Reading the interface between a minibinder and a DUF1488 protein

The starting design is a 94-residue minibinder set against a DUF1488 family protein from Alphaproteobacteria.

Target sequence: MHDDAPNIVYSGESQSFVVDGYRFDIQIYRGEDEAEWLLEVVDSAGASHVWEDRFRSDKDARHAALNALEDVGAEAFMRGDEQGDVVPFHK

Starting design: PKFYYFFGNNPAYRKVSKKAKKKLRKFLKKLGINAEKYERYLQAKIGVKLGKKLEKIKKEKKLEKISEKILEEVMEEALEEVMEEVKEKVKKRQ

All structures and binding outcomes here are computational predictions, not measured results.

The binder's first strand pairs with a target strand, its Lys2, Tyr4 and Phe6 making backbone hydrogen bonds to target Glu52, Val50 and Ser48. From the binder's second helix, Tyr38 and Tyr41 rest on target Ile8, and Arg40 forms a salt bridge with target Glu40. The third helix brings Lys89 and Arg93 to the target's acidic Glu32, Asp33 and Glu34. Each design below is made from and compared with the working design, the best so far.

Problem: What does K2E do in the loop before the binder's strand?

Solution: It scores far below the starting design. Lys2 lies against target Glu52, whereas the variant cannot be placed reliably. Repulsion between the glutamates is a plausible cause.

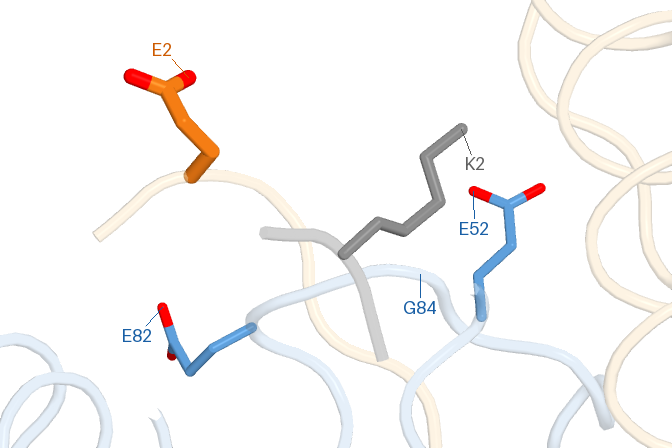
K2E overlaid on the earlier pose, with the old side chain gray, the new one orange, and target Glu52, Glu82 and Gly84 blue. Throughout, dashed lines are the polar contacts of just the one model drawn; the text follows the consensus of the predictions, so the two can differ.

Problem: How does K37V/R40E fare in the second helix?

Solution: By the model, this design is far less likely to bind, and its position is uncertain. Valine cannot make Lys37's hydrogen bond to target Asn7, and glutamate would put like charges where Arg40 pairs with target Glu40. Either could be responsible.

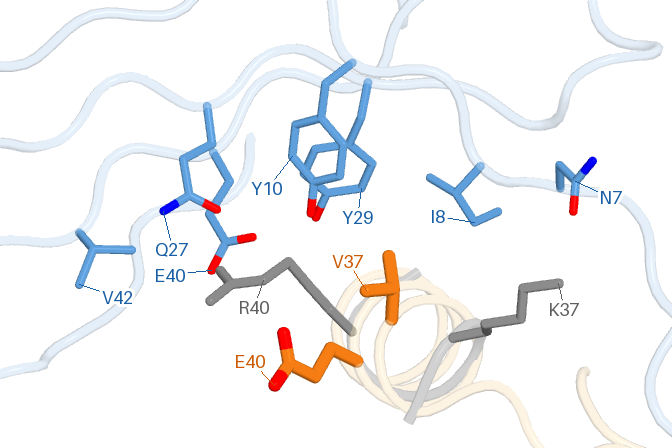
K37V/R40E overlaid on the earlier pose, near target Asn7, Gln27, Tyr29 and Glu40.

Problem: What happens when I66R puts a charge in a binder loop?

Solution: It scores above the starting design and becomes the working design. Ile66 has no lasting contact with the target, while the longer, positive arginine forms a salt bridge with target Asp85, which probably explains the gain. Binder Lys37 also settles against target Ile8 and Tyr10.

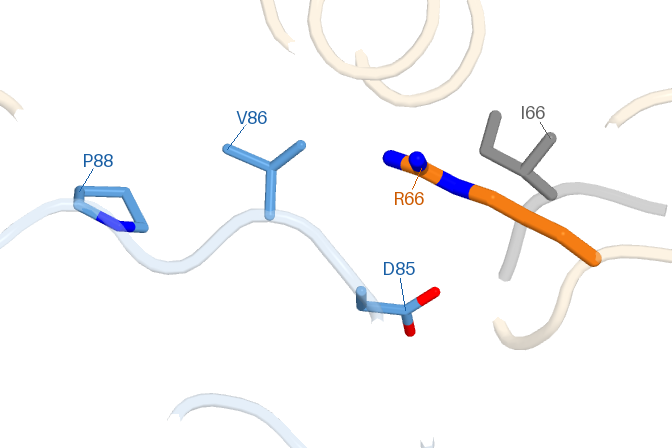
I66R with target Asp85, Val86 and Pro88.

Problem: What comes of F3P/Y13F, in the strand and first helix?

Solution: The pair scores about level with the working design and is not kept. Phe3 covers target His49, Trp51, Phe77 and Phe89, while proline retains only Trp51. Position 13 gives up a faint touch on target Gly84 and Val86. The contacts do not explain why so much packing can be spared.

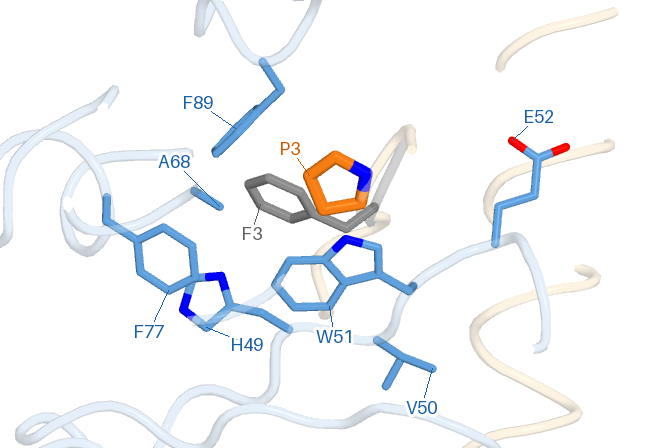
F3P with target His49, Trp51, Phe77 and Phe89.

Problem: How does the strand respond to Y4S?

Solution: Binding becomes less likely, by the model. Tyr4 lies against target Glu52 and Val86 and shares a backbone hydrogen bond with target Val50. Serine only grazes the surface and loses that bond, suggesting that the ring helps hold the strand in place.

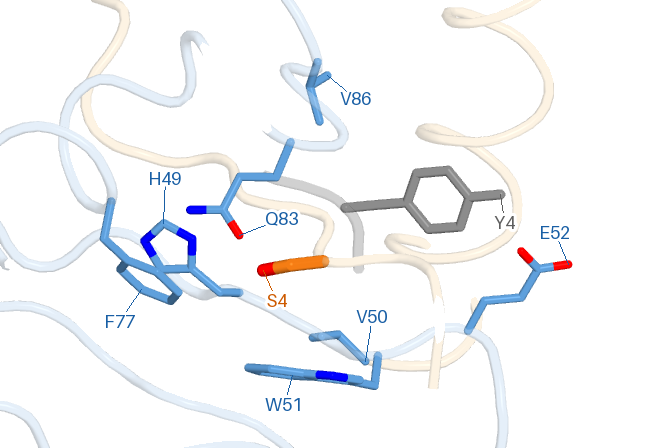
Y4S with target Val50, Glu52 and Val86.

Problem: Where does K2H/V48Q, in the opening loop and second helix, rank?

Solution: It scores far below the working design, with no dependable placement. Histidine largely removes the positive charge beside target Glu52, and glutamine puts a polar group where Val48 meets the nonpolar target Val50. Their effects cannot be separated.

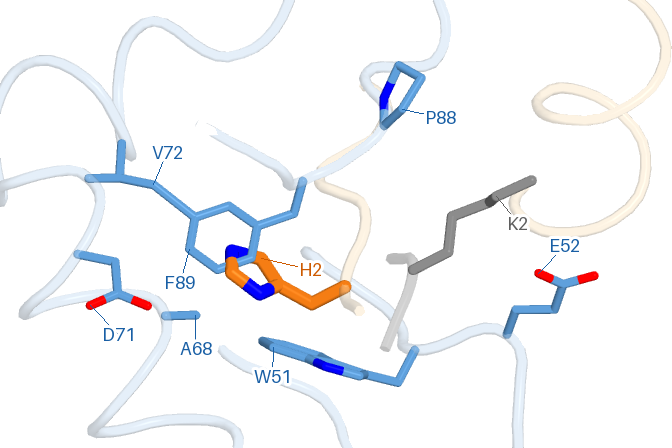
K2H overlaid on the earlier pose, near target Trp51, Glu52 and Pro88.

Problem: What do the loop substitutions N10D/I33L do?

Solution: They make the design less likely to bind, by the model. Asn10 skims target Gln83 and Gly84, while aspartate hydrogen-bonds to the backbone of target Phe89. However, leucine loosens Ile33's contact with target Ala5, the binder shifts, and its Phe3 leaves target Phe89. A new hydrogen bond need not improve the whole interface.

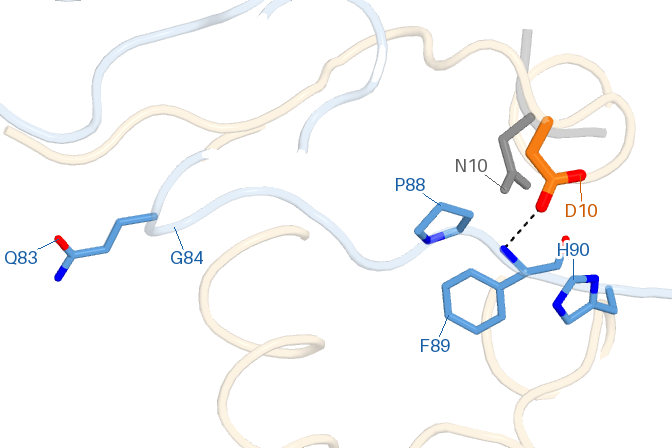
N10D with target Gln83, Gly84 and Phe89.

Problem: What if K52Y places a ring on the second helix?

Solution: The result scores below the working design. Binder Lys52 lies along target Glu52 and forms a salt bridge with it. Neutral tyrosine hardly reaches that residue, so the lost pairing is the likely cost.

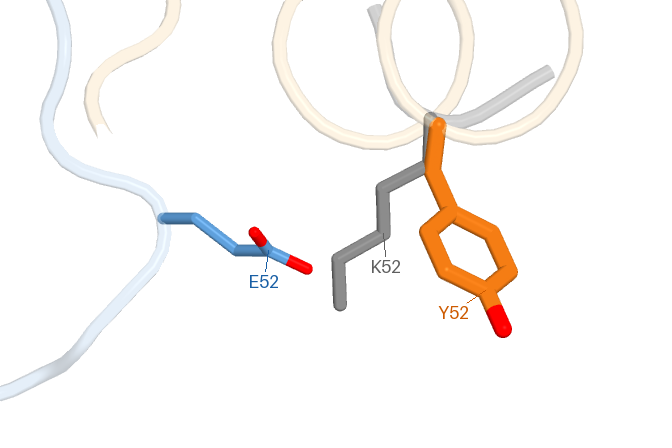
K52Y with target Glu52.

Problem: How does F3V fare in the strand?

Solution: By the model it is about as likely to bind, and Phe3 stays. Valine trades the ring's broad aromatic packing for light contact with target Val50, Trp51 and Gly84. In this working design, position 3 again seems tolerant.

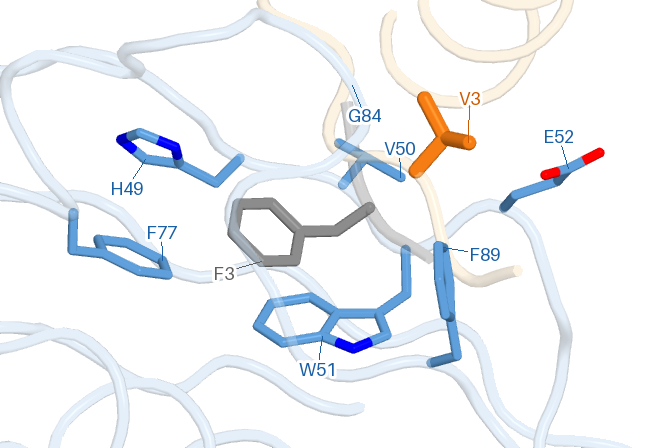
F3V with target His49, Trp51, Phe77 and Phe89.

Problem: What does P1M do at the binder's tip?

Solution: It scores below the working design. Pro1 rests on target Trp51, whereas methionine reaches target Phe55 and the binder shifts. The longer side chain may draw it into a poorer position.

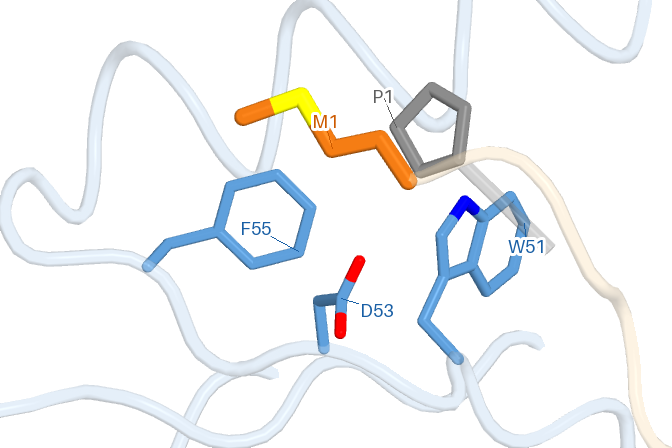
P1M with target Trp51, Asp53 and Phe55.

Problem: How does the second helix take Y38I?

Solution: The model rates it less likely to bind. Tyr38 spans target Ala5, Pro6 and Ile8, and isoleucine misses Ala5. Neighboring binder Lys37 also leaves target Ile8 and Tyr10. A broad ring appears to suit this stretch better than a compact, branched side chain.

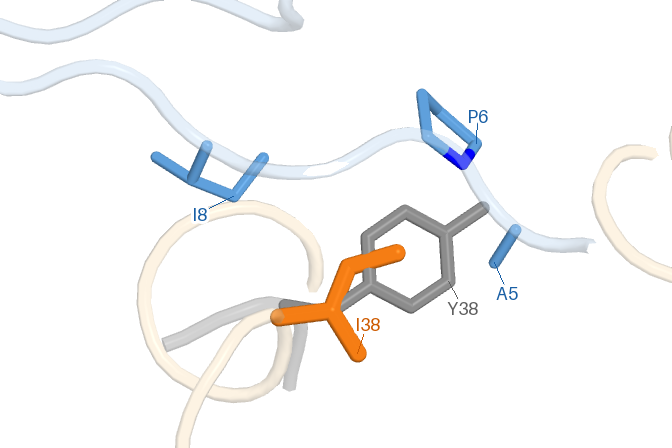
Y38I with target Ala5, Pro6 and Ile8.

Problem: What follows from F7D/V48I, just after the strand and in the second helix?

Solution: This design scores above the working design, and both substitutions carry forward. Position 7 only brushes the target before and after. Isoleucine keeps Val48's contact with target Val50 and extends to target Glu52, while binder Tyr5 gains target Met78 and Arg79. Fuller packing may help, though neither substitution is tested alone.

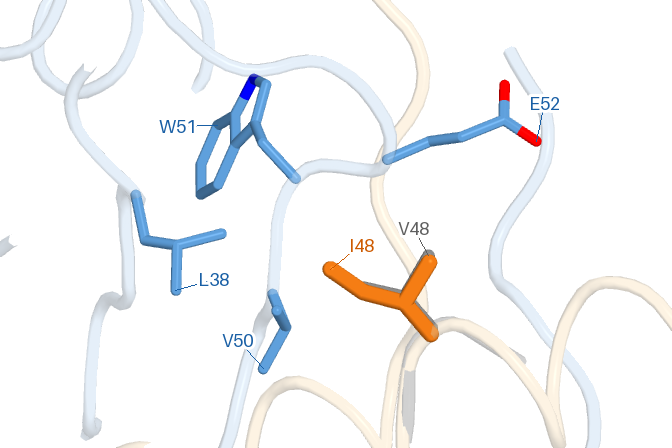
V48I with target Leu38, Val50 and Glu52.

Problem: What does P1Q/F3P do at the start of the chain?

Solution: Binding is far less likely, by the model. Where Pro1 now only grazes target Trp51, Gln1 makes a backbone hydrogen bond to it. Pro3 keeps Phe3's partners and adds a backbone bond to target Gly84. Yet binder Lys2 loses its backbone bond to target Glu52, so disturbed strand pairing may outweigh the additions.

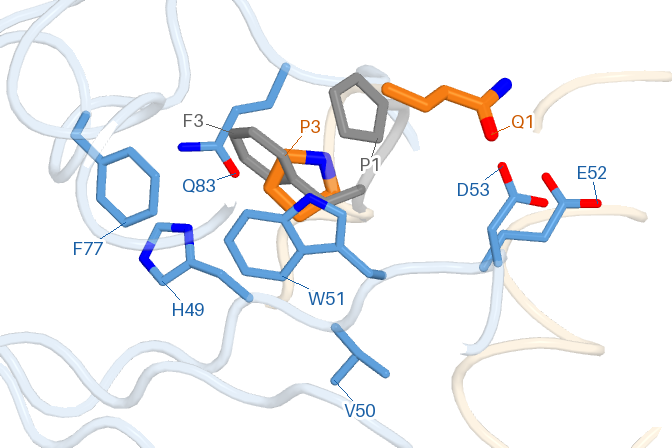
P1Q/F3P with target His49, Trp51, Glu52 and Gln83.

Problem: Where does K37E/G51A, in the second helix, rank?

Solution: It scores far below the working design. Glutamate keeps Lys37's contact with target Ile8 but loses target Tyr10, and position 51 has no lasting target contact either way. Added negative charge may suit this acidic target poorly, but the contacts do not account for so large a drop.

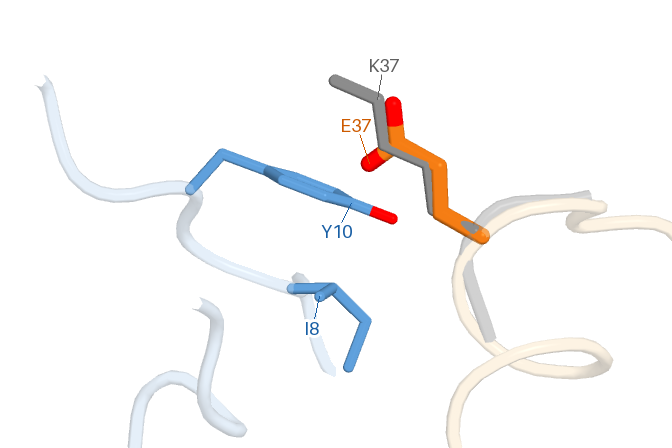
K37E with target Ile8 and Tyr10.

Problem: What happens with D7M, in the loop after the strand?

Solution: The design is less likely to bind, by the model. Asp7 scarcely meets target Ala47, while methionine lies against target Gly84. That added contact leaves the decline unexplained.

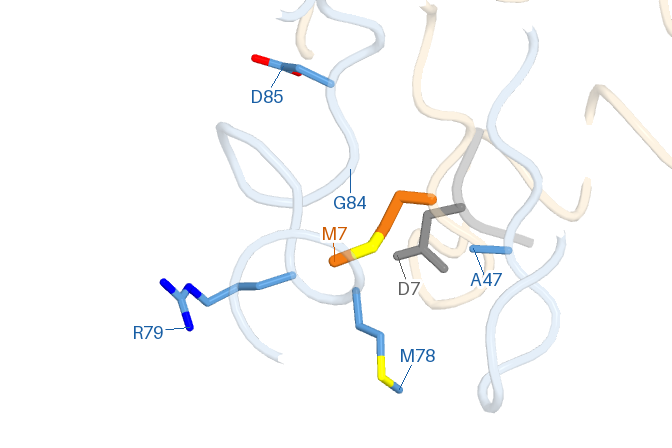
D7M with target Ala47, Gly84 and Asp85.

Problem: How does K52R fare in the second helix?

Solution: It scores about the same, so Lys52 stays. Both side chains lie against target Glu52, and here arginine adds a salt bridge without clear benefit. Set beside K52Y, this suggests that either positive residue serves.

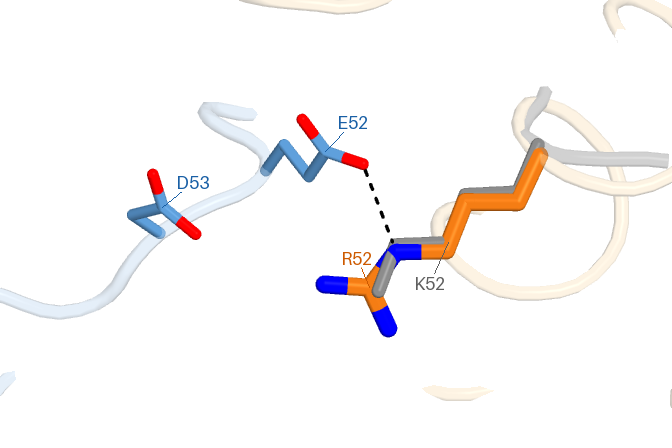
K52R with target Glu52 and Asp53.

Problem: What does K37Q/K58Y do along the same helix?

Solution: It is more likely to bind, by the model, and becomes the working design. Lys37 rests on target Ile8 and Tyr10, whereas glutamine sits against target Asn7 and Ile8 and hydrogen-bonds to the latter's backbone. Binder Tyr38 gains a bond to the backbone of target Pro6. Position 58 makes no lasting target contact, so the contacts point to Gln37 without isolating it.

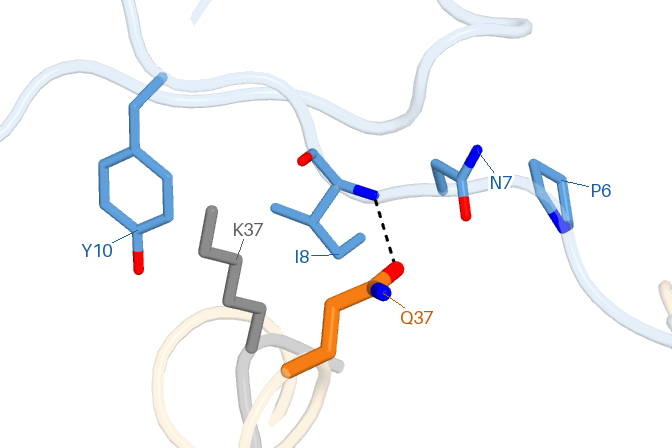
K37Q with target Pro6, Asn7, Ile8 and Tyr10.

Problem: What comes of F3P/Q37K, in the strand and second helix?

Solution: The pair scores below the working design. Proline gives up Phe3's packing on target Phe77 and Phe89, and its backbone bonds to target Gly84 instead of Phe89. Lysine loses Gln37's bond to target Ile8, and the binder shifts. Either substitution could contribute.

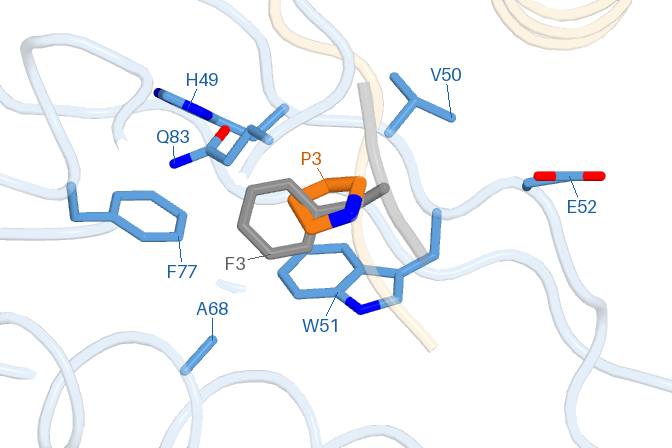
F3P with target His49, Trp51, Phe77 and Gln83.

Problem: How does the second helix respond to L50N?

Solution: By the model, the design is far less likely to bind. Leu50 sits against target Val86, while polar asparagine finds no stable partner on the target. The binder shifts, and its Phe3 and Tyr5 lose contacts, suggesting that this hydrophobic contact also steadies the strand.

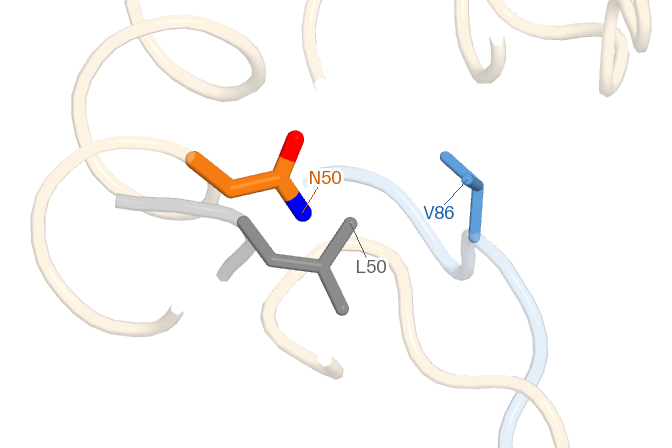
L50N with target Val86.

The best design overall carries F7D/K37Q/V48I/K58Y/I66R. It scores far above the start, and its interface is predicted with confidence.

Final design: PKFYYFDGNNPAYRKVSKKAKKKLRKFLKKLGINAEQYERYLQAKIGIKLGKKLEKIYKEKKLEKRSEKILEEVMEEALEEVMEEVKEKVKKRQ

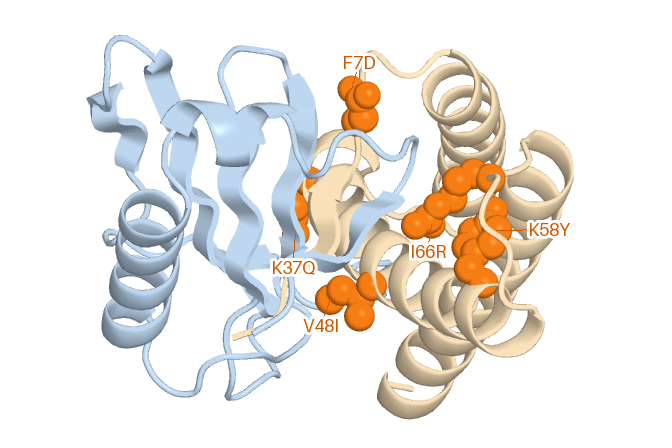
The final complex, with the target pale blue, the binder pale orange, and side chains that differ from the start as orange spheres.

The predictions favor a binder whose residues 2 to 6 pair with the backbone of target Ser48 to Glu52. Tyr4 outperforms serine, and the rings of Tyr5 and Phe6 add packing, though neither is varied. Pro1 is preferred to methionine, as is Asp7. Position 3 tolerates smaller residues in an earlier working design, but proline appears in two later losing pairs, making phenylalanine the safer choice.

Along the second helix, the predictions favor hydrophobic Ile48 and Leu50 against target Val50 and Val86, a ring at 38 over target Ala5 to Ile8, and probably a neutral amide at 37 to bond with the target backbone. Binder Tyr41, never varied, packs broadly around target Tyr29.

Positive side chains appear to suit the target's acids: binder positions 2 and 52 near Glu52, 40 near Glu40, and 89 near Asp33 and Glu34. Arginine is also favored at 66, although its salt bridge to target Asp85 does not persist in the final model. The predictions argue against glutamate at 2, a ring at 52 and a small polar residue at 50, and, less certainly because those substitutions come in pairs, against acids at 37 or 40 and a polar residue at 48.